The target is an RNA-binding S4 domain-containing protein from Clostridia.

Target sequence: MKENETLKRRVLDLANRCYQQNIYTFSGFLNAAEVSDVYSMERELDFIPWKLFGGTEGCERQMLRFGSEETLGYEEEFPISCVVIRPSAPKFAEDLSHRDFLGALMNLGIERDVLGDIIVRDSVGYVFCEDAMAAYLADNITQVRHTVMTTEVTKECPGQAAPQFLEEEFVVSSNRCDAIIAKAYKLSRTRSTELFHAGKIFVNGRQYDRNSGILKSGDIVSVRGFGKFVFRGFLQETKKGRIRVGIARYV

Starting nanobody, numbered sequentially along the chain: EVQLVESGGGLVQPGGSLRLSCAASGRTDDIRNMAWFRQAPGQEREFVAGIQRSGVYTLYADSVRGRFTNSRDNSKNTLYLQMNSLRAEDTAVYYCAATFFSTFSFLPRPLAYDYWGQGTLVTVSS

This is the structural model for those sequences.
Amino acid sequence: MKENETLKRRVLDLANRCYQQNIYTFSGFLNAAEVSDVYSMERELDFIPWKLFGGTEGCERQMLRFGSEETLGYEEEFPISCVVIRPSAPKFAEDLSHRDFLGALMNLGIERDVLGDIIVRDSVGYVFCEDAMAAYLADNITQVRHTVMTTEVTKECPGQAAPQFLEEEFVVSSNRCDAIIAKAYKLSRTRSTELFHAGKIFVNGRQYDRNSGILKSGDIVSVRGFGKFVFRGFLQETKKGRIRVGIARYV
Amino acid sequence: EVQLVESGGGLVQPGGSLRLSCAASGRTDDIRNMAWFRQAPGQEREFVAGIQRSGVYTLYADSVRGRFTNSRDNSKNTLYLQMNSLRAEDTAVYYCAATFFSTFSFLPRPLAYDYWGQGTLVTVSS
Repeated sequence: MKENETLKRRVLDLANRCYQQNIYTFSGFLNAAEVSDVYSMERELDFIPWKLFGGTEGCERQMLRFGSEETLGYEEEFPISCVVIRPSAPKFAEDLSHRDFLGALMNLGIERDVLGDIIVRDSVGYVFCEDAMAAYLADNITQVRHTVMTTEVTKECPGQAAPQFLEEEFVVSSNRCDAIIAKAYKLSRTRSTELFHAGKIFVNGRQYDRNSGILKSGDIVSVRGFGKFVFRGFLQETKKGRIRVGIARYV
Repeated sequence: EVQLVESGGGLVQPGGSLRLSCAASGRTDDIRNMAWFRQAPGQEREFVAGIQRSGVYTLYADSVRGRFTNSRDNSKNTLYLQMNSLRAEDTAVYYCAATFFSTFSFLPRPLAYDYWGQGTLVTVSS
């Protein structure tokens, strides 16, 4: 609560500058917990258009934009680029992980908040970053571990860099988080509740202990040992008083 | 809540060198971006150089690239501008600016900055 008072003040400063100066304002990249904190402020931000975006749909790390074409009379896109980092000789490439790419990037001495999500597919790294950093990253990432790399900067997210989802709907007897997780992973309610007590449930990047809590649309739920999904919402109440819910499972 | 104080301005001959400092005080731990702007009489405020908190990336106006070096010492909350090969057109009041939370990609935009110093005069005259 007290750490997020600094974030709330900074968010309001950006919102007010947008409002008073008639310009778009943007943050750097926010982590999942900071993104959640911004959503908790939505009533305080009701006076101004805003959007969170990380470079493609489903990104956890996102920039905050204040402003809109309707209110300002011009459009300003998010200053996000994608740096594609691929092995020069794919036949000889190591099997590279997210940690390998992050390590190489952070070794350049940059701060994490200039980087969005890092998505790794077949030892190719897709790095979302602030536009101003893209050329620097592309020029200075020449190797990840022992694998020699080539790089490319693009504003257009390759389809391989986008998170992939399996959309699901199912019916639960309760709107509680433990009931949703139990159904999503075919667990007993008891087993689901045990995961909360074991500290295995994370919502929006923060450990979540309230098994009776109620999820909000857009919440990212991570269940360690099982998987991760985006909660789409409570879709309708059925005739028998049960609740249809939607999720998007990361695949 | 942040105060910026520039120093190091003065009179210098063309081809000479000068080093400007900007001391930040107050709630400085969250300053993300800092920049130098300058304003000659009758002109609009012009971007000179900007630097991100890490110091890894510095953006320079084309008119000063290769002649000016921007750096920051976060332990002293001080921004520096080393100006070499000075020319008459570098004559201006130099302003320090800082912002907390804003995108790093908007360094050259004066409206991206929350705090401004009072300026220090640099005169390049033969």

Every structure and outcome below is a computed prediction, not a laboratory measurement.

The first mutant, R32Y/S102L/T103D, is far less likely to bind than the starting design, by the model. At the start, the nanobody's Arg32 in CDR1 forms salt bridges with target Asp113 and Glu130. In CDR3, Ser102 hydrogen-bonds to target Arg17 and Thr103 to target Glu130. Tyrosine removes a positive charge from this acidic patch, and aspartate would add a negative one right beside it. Repulsion is plausible, but the mutant cannot be placed reliably on the target, and any of the three substitutions could contribute. The starting design remains the current lead.

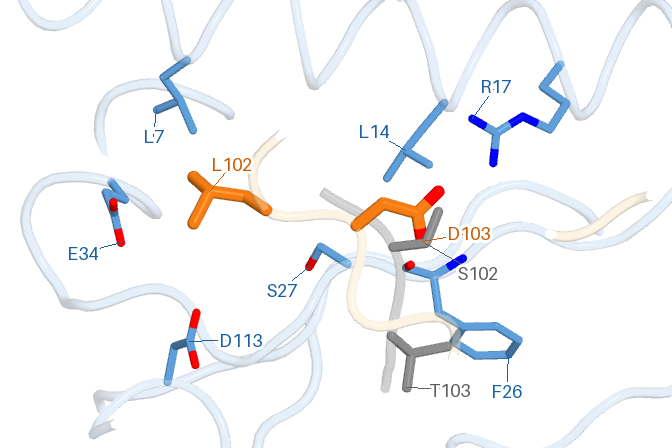
T103D and S102L laid onto the earlier pose near target Leu14, Arg17, Phe26 and Ser27, with old side chains in gray, new ones in orange and target residues in blue. Dashes in these pictures mark polar contacts in a single prediction; the text counts only contacts that most of the models share.

With R27H/S54P/R109N, predicted affinity falls steeply. The nanobody's Arg27 in CDR1 sits near the like charges of target Arg9 and Arg10, so replacing it looks harmless. However, Ser54 in CDR2 rests against target Glu111, and proline would restrict that loop's backbone, while asparagine cannot reproduce the salt bridge from CDR3 Arg109 to target Glu76. No dependable binding mode emerges to tell these possibilities apart.

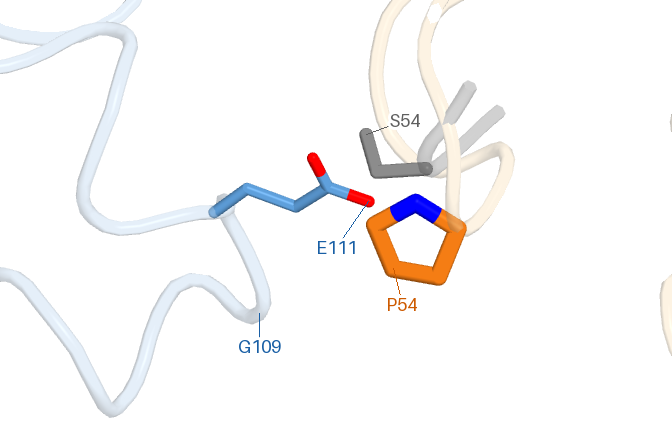
S54P beside target Gly109 and Glu111.

S102L on its own is predicted to diminish binding greatly. Leucine lacks the hydroxyl that bonds to target Arg17, and it needs much more room than serine. The mutant has no trustworthy pose, so crowding is only an inference. This substitution would have been enough to sink the first mutant, though that does not clear the other two made with it.

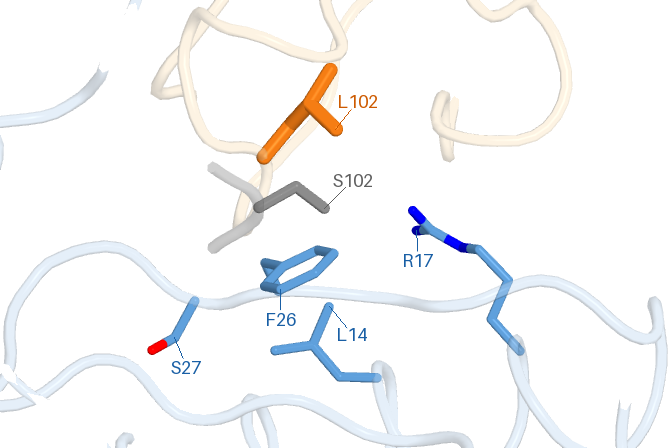
S102L among target Leu14, Arg17, Phe26 and Ser27.

Next comes S54K/T103F, and the modelled interaction gets much weaker. In the current lead, Thr103 pairs backbone to backbone with target Phe26 and hydrogen-bonds to target Glu130. Phenylalanine removes the hydroxyl and puts a large ring where the two chains run close together. That seems more disruptive than placing a CDR2 lysine near target Glu111, but neither substitution is tested alone and the bound arrangement is uncertain.

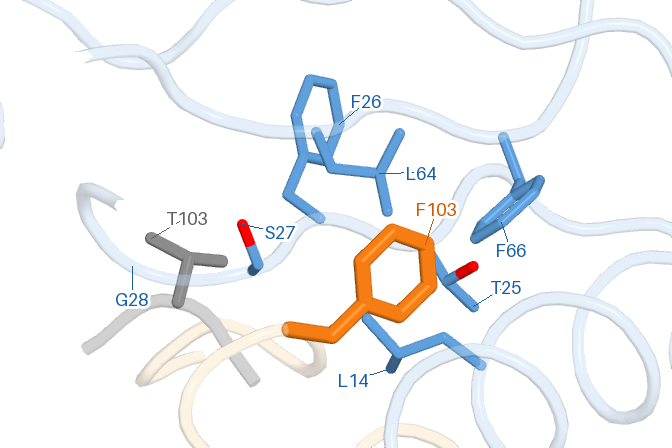
T103F laid onto the earlier pose, with target Leu14, Phe26, Ser27, Gly28, Leu64 and Phe66.

F100L sends predicted affinity sharply down. The nanobody's Phe100 in CDR3 lies against target Arg10, and with leucine there the complex no longer has a well-defined pose. Both side chains are hydrophobic, so greasiness alone appears insufficient. A flat aromatic face can stack on arginine and attract its positive charge, which a branched aliphatic group does poorly.

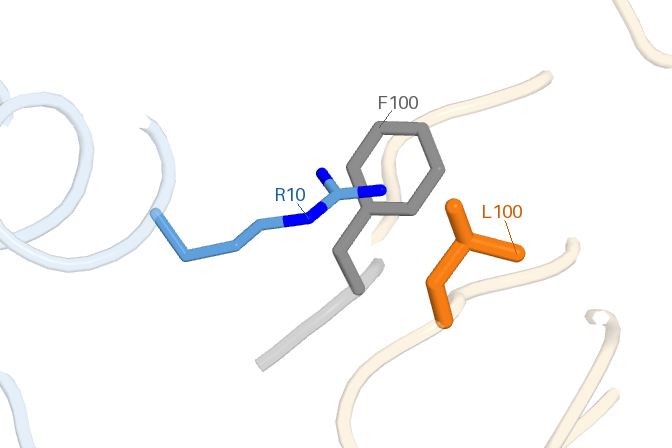
F100L next to target Arg10.

L111N is predicted to boost binding, and this mutant becomes the current lead. The nanobody's Leu111, late in CDR3, touches target Ile23, and asparagine keeps that contact. A polar amide may be more comfortable at a position that is perhaps partly exposed, but the contacts themselves do not explain the gain.

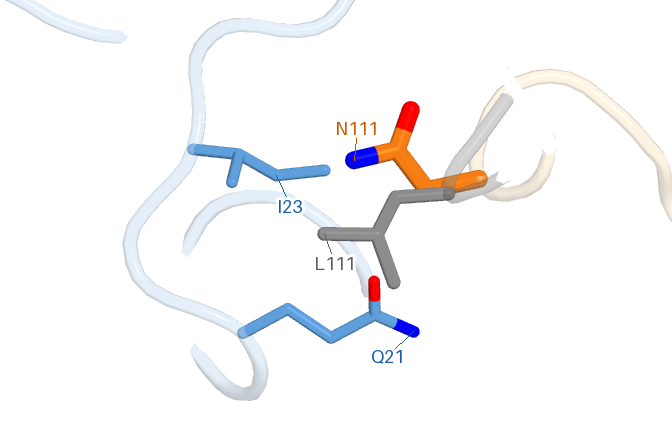
L111N with target Gln21 and Ile23.

When Y57V/F100Y/T103S is added, predicted affinity rises, and all three substitutions are carried forward. In CDR2, Tyr57 touched target Met133, whereas the smaller valine meets both Met133 and Tyr136. Tyr100 keeps an aromatic ring on target Arg10, consistent with the reading of F100L. Ser103 preserves the backbone pairing with target Phe26 and the hydrogen bond to Glu130, while giving up threonine's contact with Pro79.

There are shifts nearby too. The nanobody's Phe104 now rests against target Glu130, while its Arg32 loses the salt bridge to that residue, settles against target Asp113 and comes near the like charge of Arg10. No single substitution can take the credit, but both CDR3 changes retain the chemical group already in use.

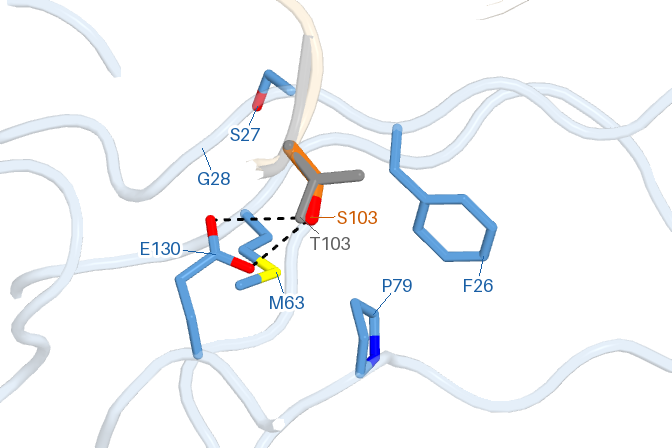
T103S surrounded by target Phe26, Ser27, Gly28, Met63, Pro79 and Glu130.

By the model, F104L makes the nanobody much less likely to bind than the current lead. Phe104 in CDR3 fits against target Val114, Glu130, Ala132 and Met133. Leucine keeps the last three, along with the backbone hydrogen bond to Glu130, but no longer reaches Val114. The neighbouring Ser105 also loses its hydrogen bond to the backbone of target Ala132. The full ring probably fills this hollow and helps hold the loop in position.

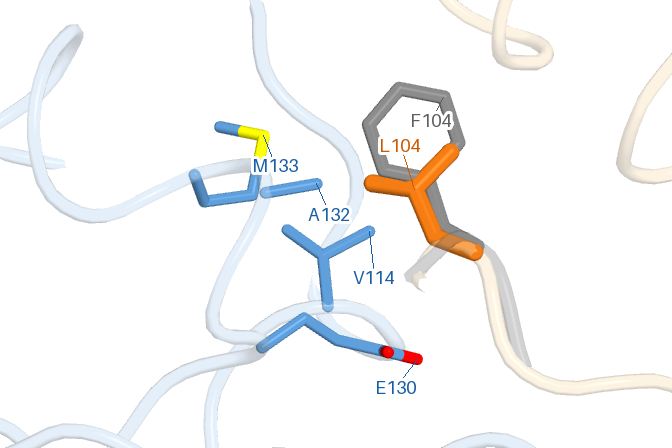
F104L against target Val114, Glu130, Ala132 and Met133.

For F106I, the modelled interaction becomes far weaker. The current lead's Phe106, also in CDR3, contacts target Phe26 and Pro79. Isoleucine branches close to the backbone and has less reach, so it may be unable to cover the same surface. With no reliable structure for the mutant, that remains a guess.

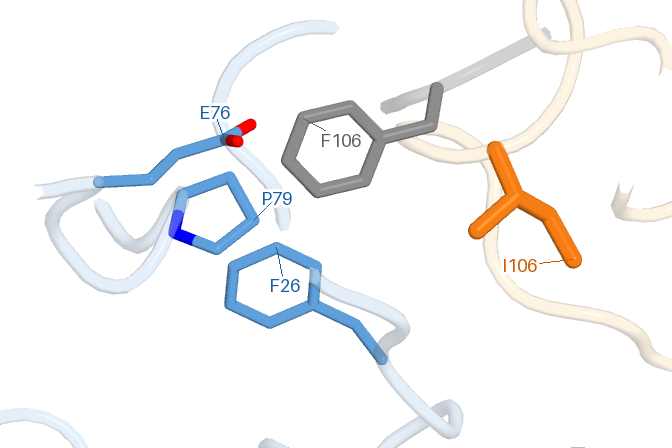
F106I near target Phe26, Glu76 and Pro79.

D30P/R53N/Y113W lowers predicted affinity, though less severely. Proline removes the salt bridge from CDR1 Asp30 to target Arg10, although the nanobody's Asp29 picks up that partner. In CDR2, Asn53 offers target Glu111 a hydrogen bond where arginine made a salt bridge. Nanobody position 113 in CDR3 only grazes target Arg17 with either ring. Poorer charge pairing is a reasonable explanation, especially as the nanobody's Arg27 also moves near target Arg10.

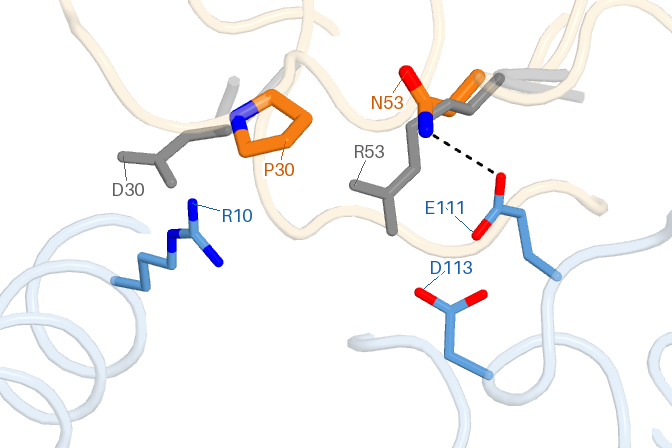
R53N and D30P with target Arg10, Glu111 and Asp113.

The mutant R32F/F101V/N111D is predicted to diminish binding by a wide margin. In the current lead, Phe101 of CDR3 nestles among target Leu7, Arg10, Val11, Leu14, Ser27 and Leu30, a mostly hydrophobic pocket that valine would probably underfill. Phe32 would forfeit the salt bridge to target Asp113, and Asp111 would put a charge beside target Ile23. All three are suspects, and the mutant's placement is too uncertain to choose among them.

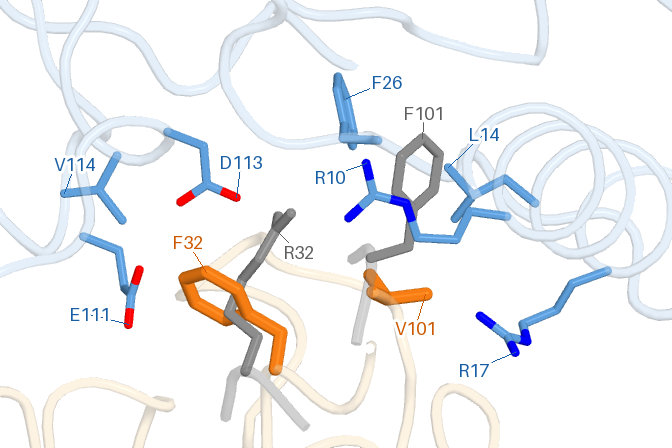
F101V and R32F with target Arg10, Leu14, Arg17, Phe26, Glu111, Asp113 and Val114.

Predicted affinity drops heavily with V57M/L59M/R109H. The CDR2 methionines change little that is visible: position 57 still contacts target Met133 and Tyr136, and position 59 still only brushes Ala132. His109, however, loses arginine's salt bridge to target Glu76 and finds no stable partner. Elsewhere, the nanobody's Phe106 comes against Glu76 and its Phe104 loses packing with Glu130. The missing salt bridge is the clearest candidate, and the earlier mutant containing R109N fits that idea, but neither isolates it.

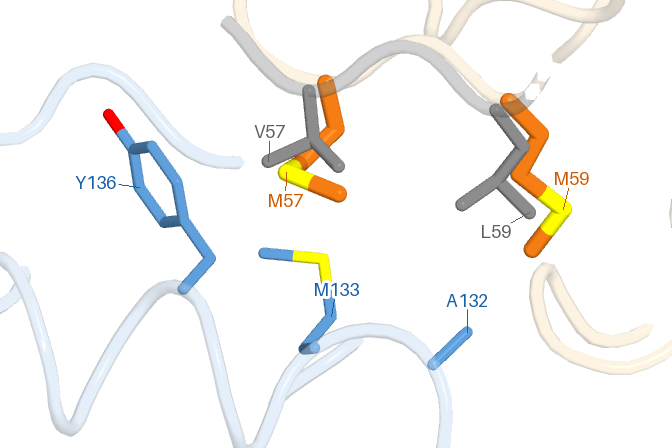
V57M and L59M beside target Ala132, Met133 and Tyr136.

R27M/F101Y leaves the modelled interaction much weaker. Met27 removes a like-charge encounter with target Arg9, which should help if anything. Tyr101, though, retains only target Arg10 and Leu14 from phenylalanine's pocket and loses the backbone pairing with Gly28. The backbone hydrogen bond from the nanobody's Asn111 to target Arg17 disappears as well. The likely reading is that the pocket cannot accommodate the extra hydroxyl. The same swap is tolerated next door at position 100, where the ring faces an arginine.

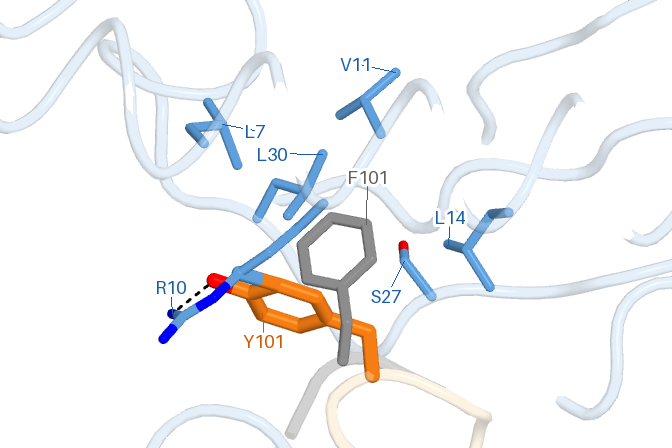
F101Y among target Leu7, Arg10, Val11, Leu14, Ser27 and Leu30.

With D30E/F106R, the nanobody is more likely to bind, by the model, and this mutant takes over as the current lead. Glu30 maintains the salt bridge to target Arg10. Arg106 gives up target Pro79 but still lies along Phe26, and it adds a salt bridge to Glu76. Arginine's long chain may supply the reach that isoleucine lacked, with a charge suited to the neighbourhood, although Glu30 could share the credit. The gain comes even though the nanobody's Ser102 loses its hydrogen bond to target Arg17 and its Arg32 packs less closely with Asp113.

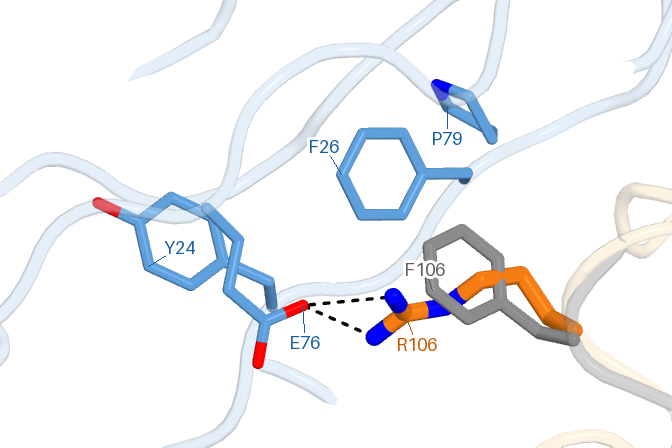
F106R with target Tyr24, Phe26, Glu76 and Pro79.

L59W/S102N brings a large fall in predicted affinity. Trp59 in CDR2 touches target Ala132, as leucine does in the current lead. Ser102 only skims target Leu14, Arg17, Phe26, Ser27 and Gly28, and asparagine loses touch with the last two. The nanobody's Ser54 also loses a backbone hydrogen bond to target Glu111 and its Phe104 loses packing with Glu130, while Tyr100 gains contact with Asp13. Taken with S102L, this suggests that position 102 needs to stay small, though the bulky tryptophan may contribute. Neither substitution is kept.

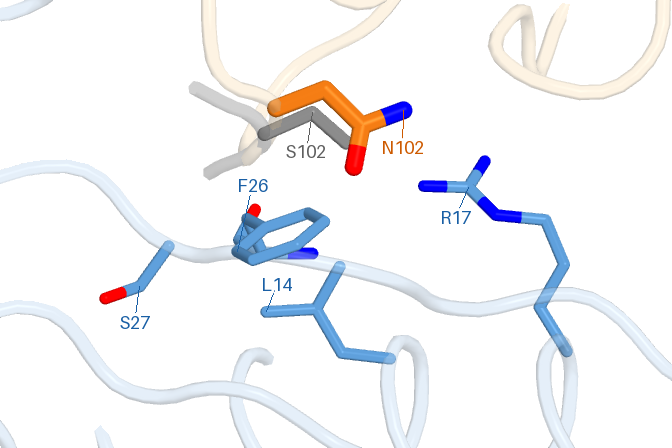
S102N near target Leu14, Arg17, Phe26 and Ser27.

The best design overall carries D30E/Y57V/F100Y/T103S/F106R/L111N. It is predicted to bind far better than the starting nanobody, and its interface is modelled with confidence.

Final sequence: EVQLVESGGGLVQPGGSLRLSCAASGRTDEIRNMAWFRQAPGQEREFVAGIQRSGVVTLYADSVRGRFTNSRDNSKNTLYLQMNSLRAEDTAVYYCAATYFSSFSRLPRPNAYDYWGQGTLVTVSS

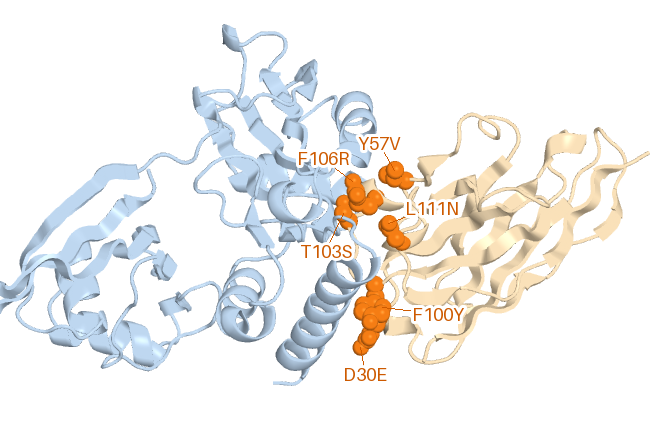
The whole final complex, with the target in pale blue, the nanobody in pale orange and the side chains that differ from the start as orange spheres.

Against this target, the predictions favor an interface carried by a closely fitted CDR3. That means an aromatic ring at nanobody position 100 against target Arg10, with tyrosine also hydrogen-bonding to Asp13 in the final design. It means phenylalanine at 101 for the pocket lined by target Leu7, Val11, Leu14 and Leu30, and phenylalanine at 104 to reach target Val114. Between them, the preference is for serine at 102 and a small hydroxyl-bearing residue at 103, which joins Ser105 in bonding to target Glu130.

Around that core, the predictions favor complementary charges: arginines at 106 and 109 for target Glu76, Arg32 for target Asp113, an acidic residue at 30 for target Arg10, and Asp114 for target Arg17. Asparagine is preferred over leucine at 111, and valines at 56 and 57 cover the surface around target Met133 and Tyr136. The charge and CDR2 preferences rest on contacts and combined substitutions, so they are less certain.

The clearest things to avoid are aliphatic replacements like those tried at 100, 104 and 106, and extra bulk at 102. The combined mutants also argue against shrinking Phe101 or giving it a hydroxyl, putting a large or acidic residue at 103, and removing the surrounding salt bridges.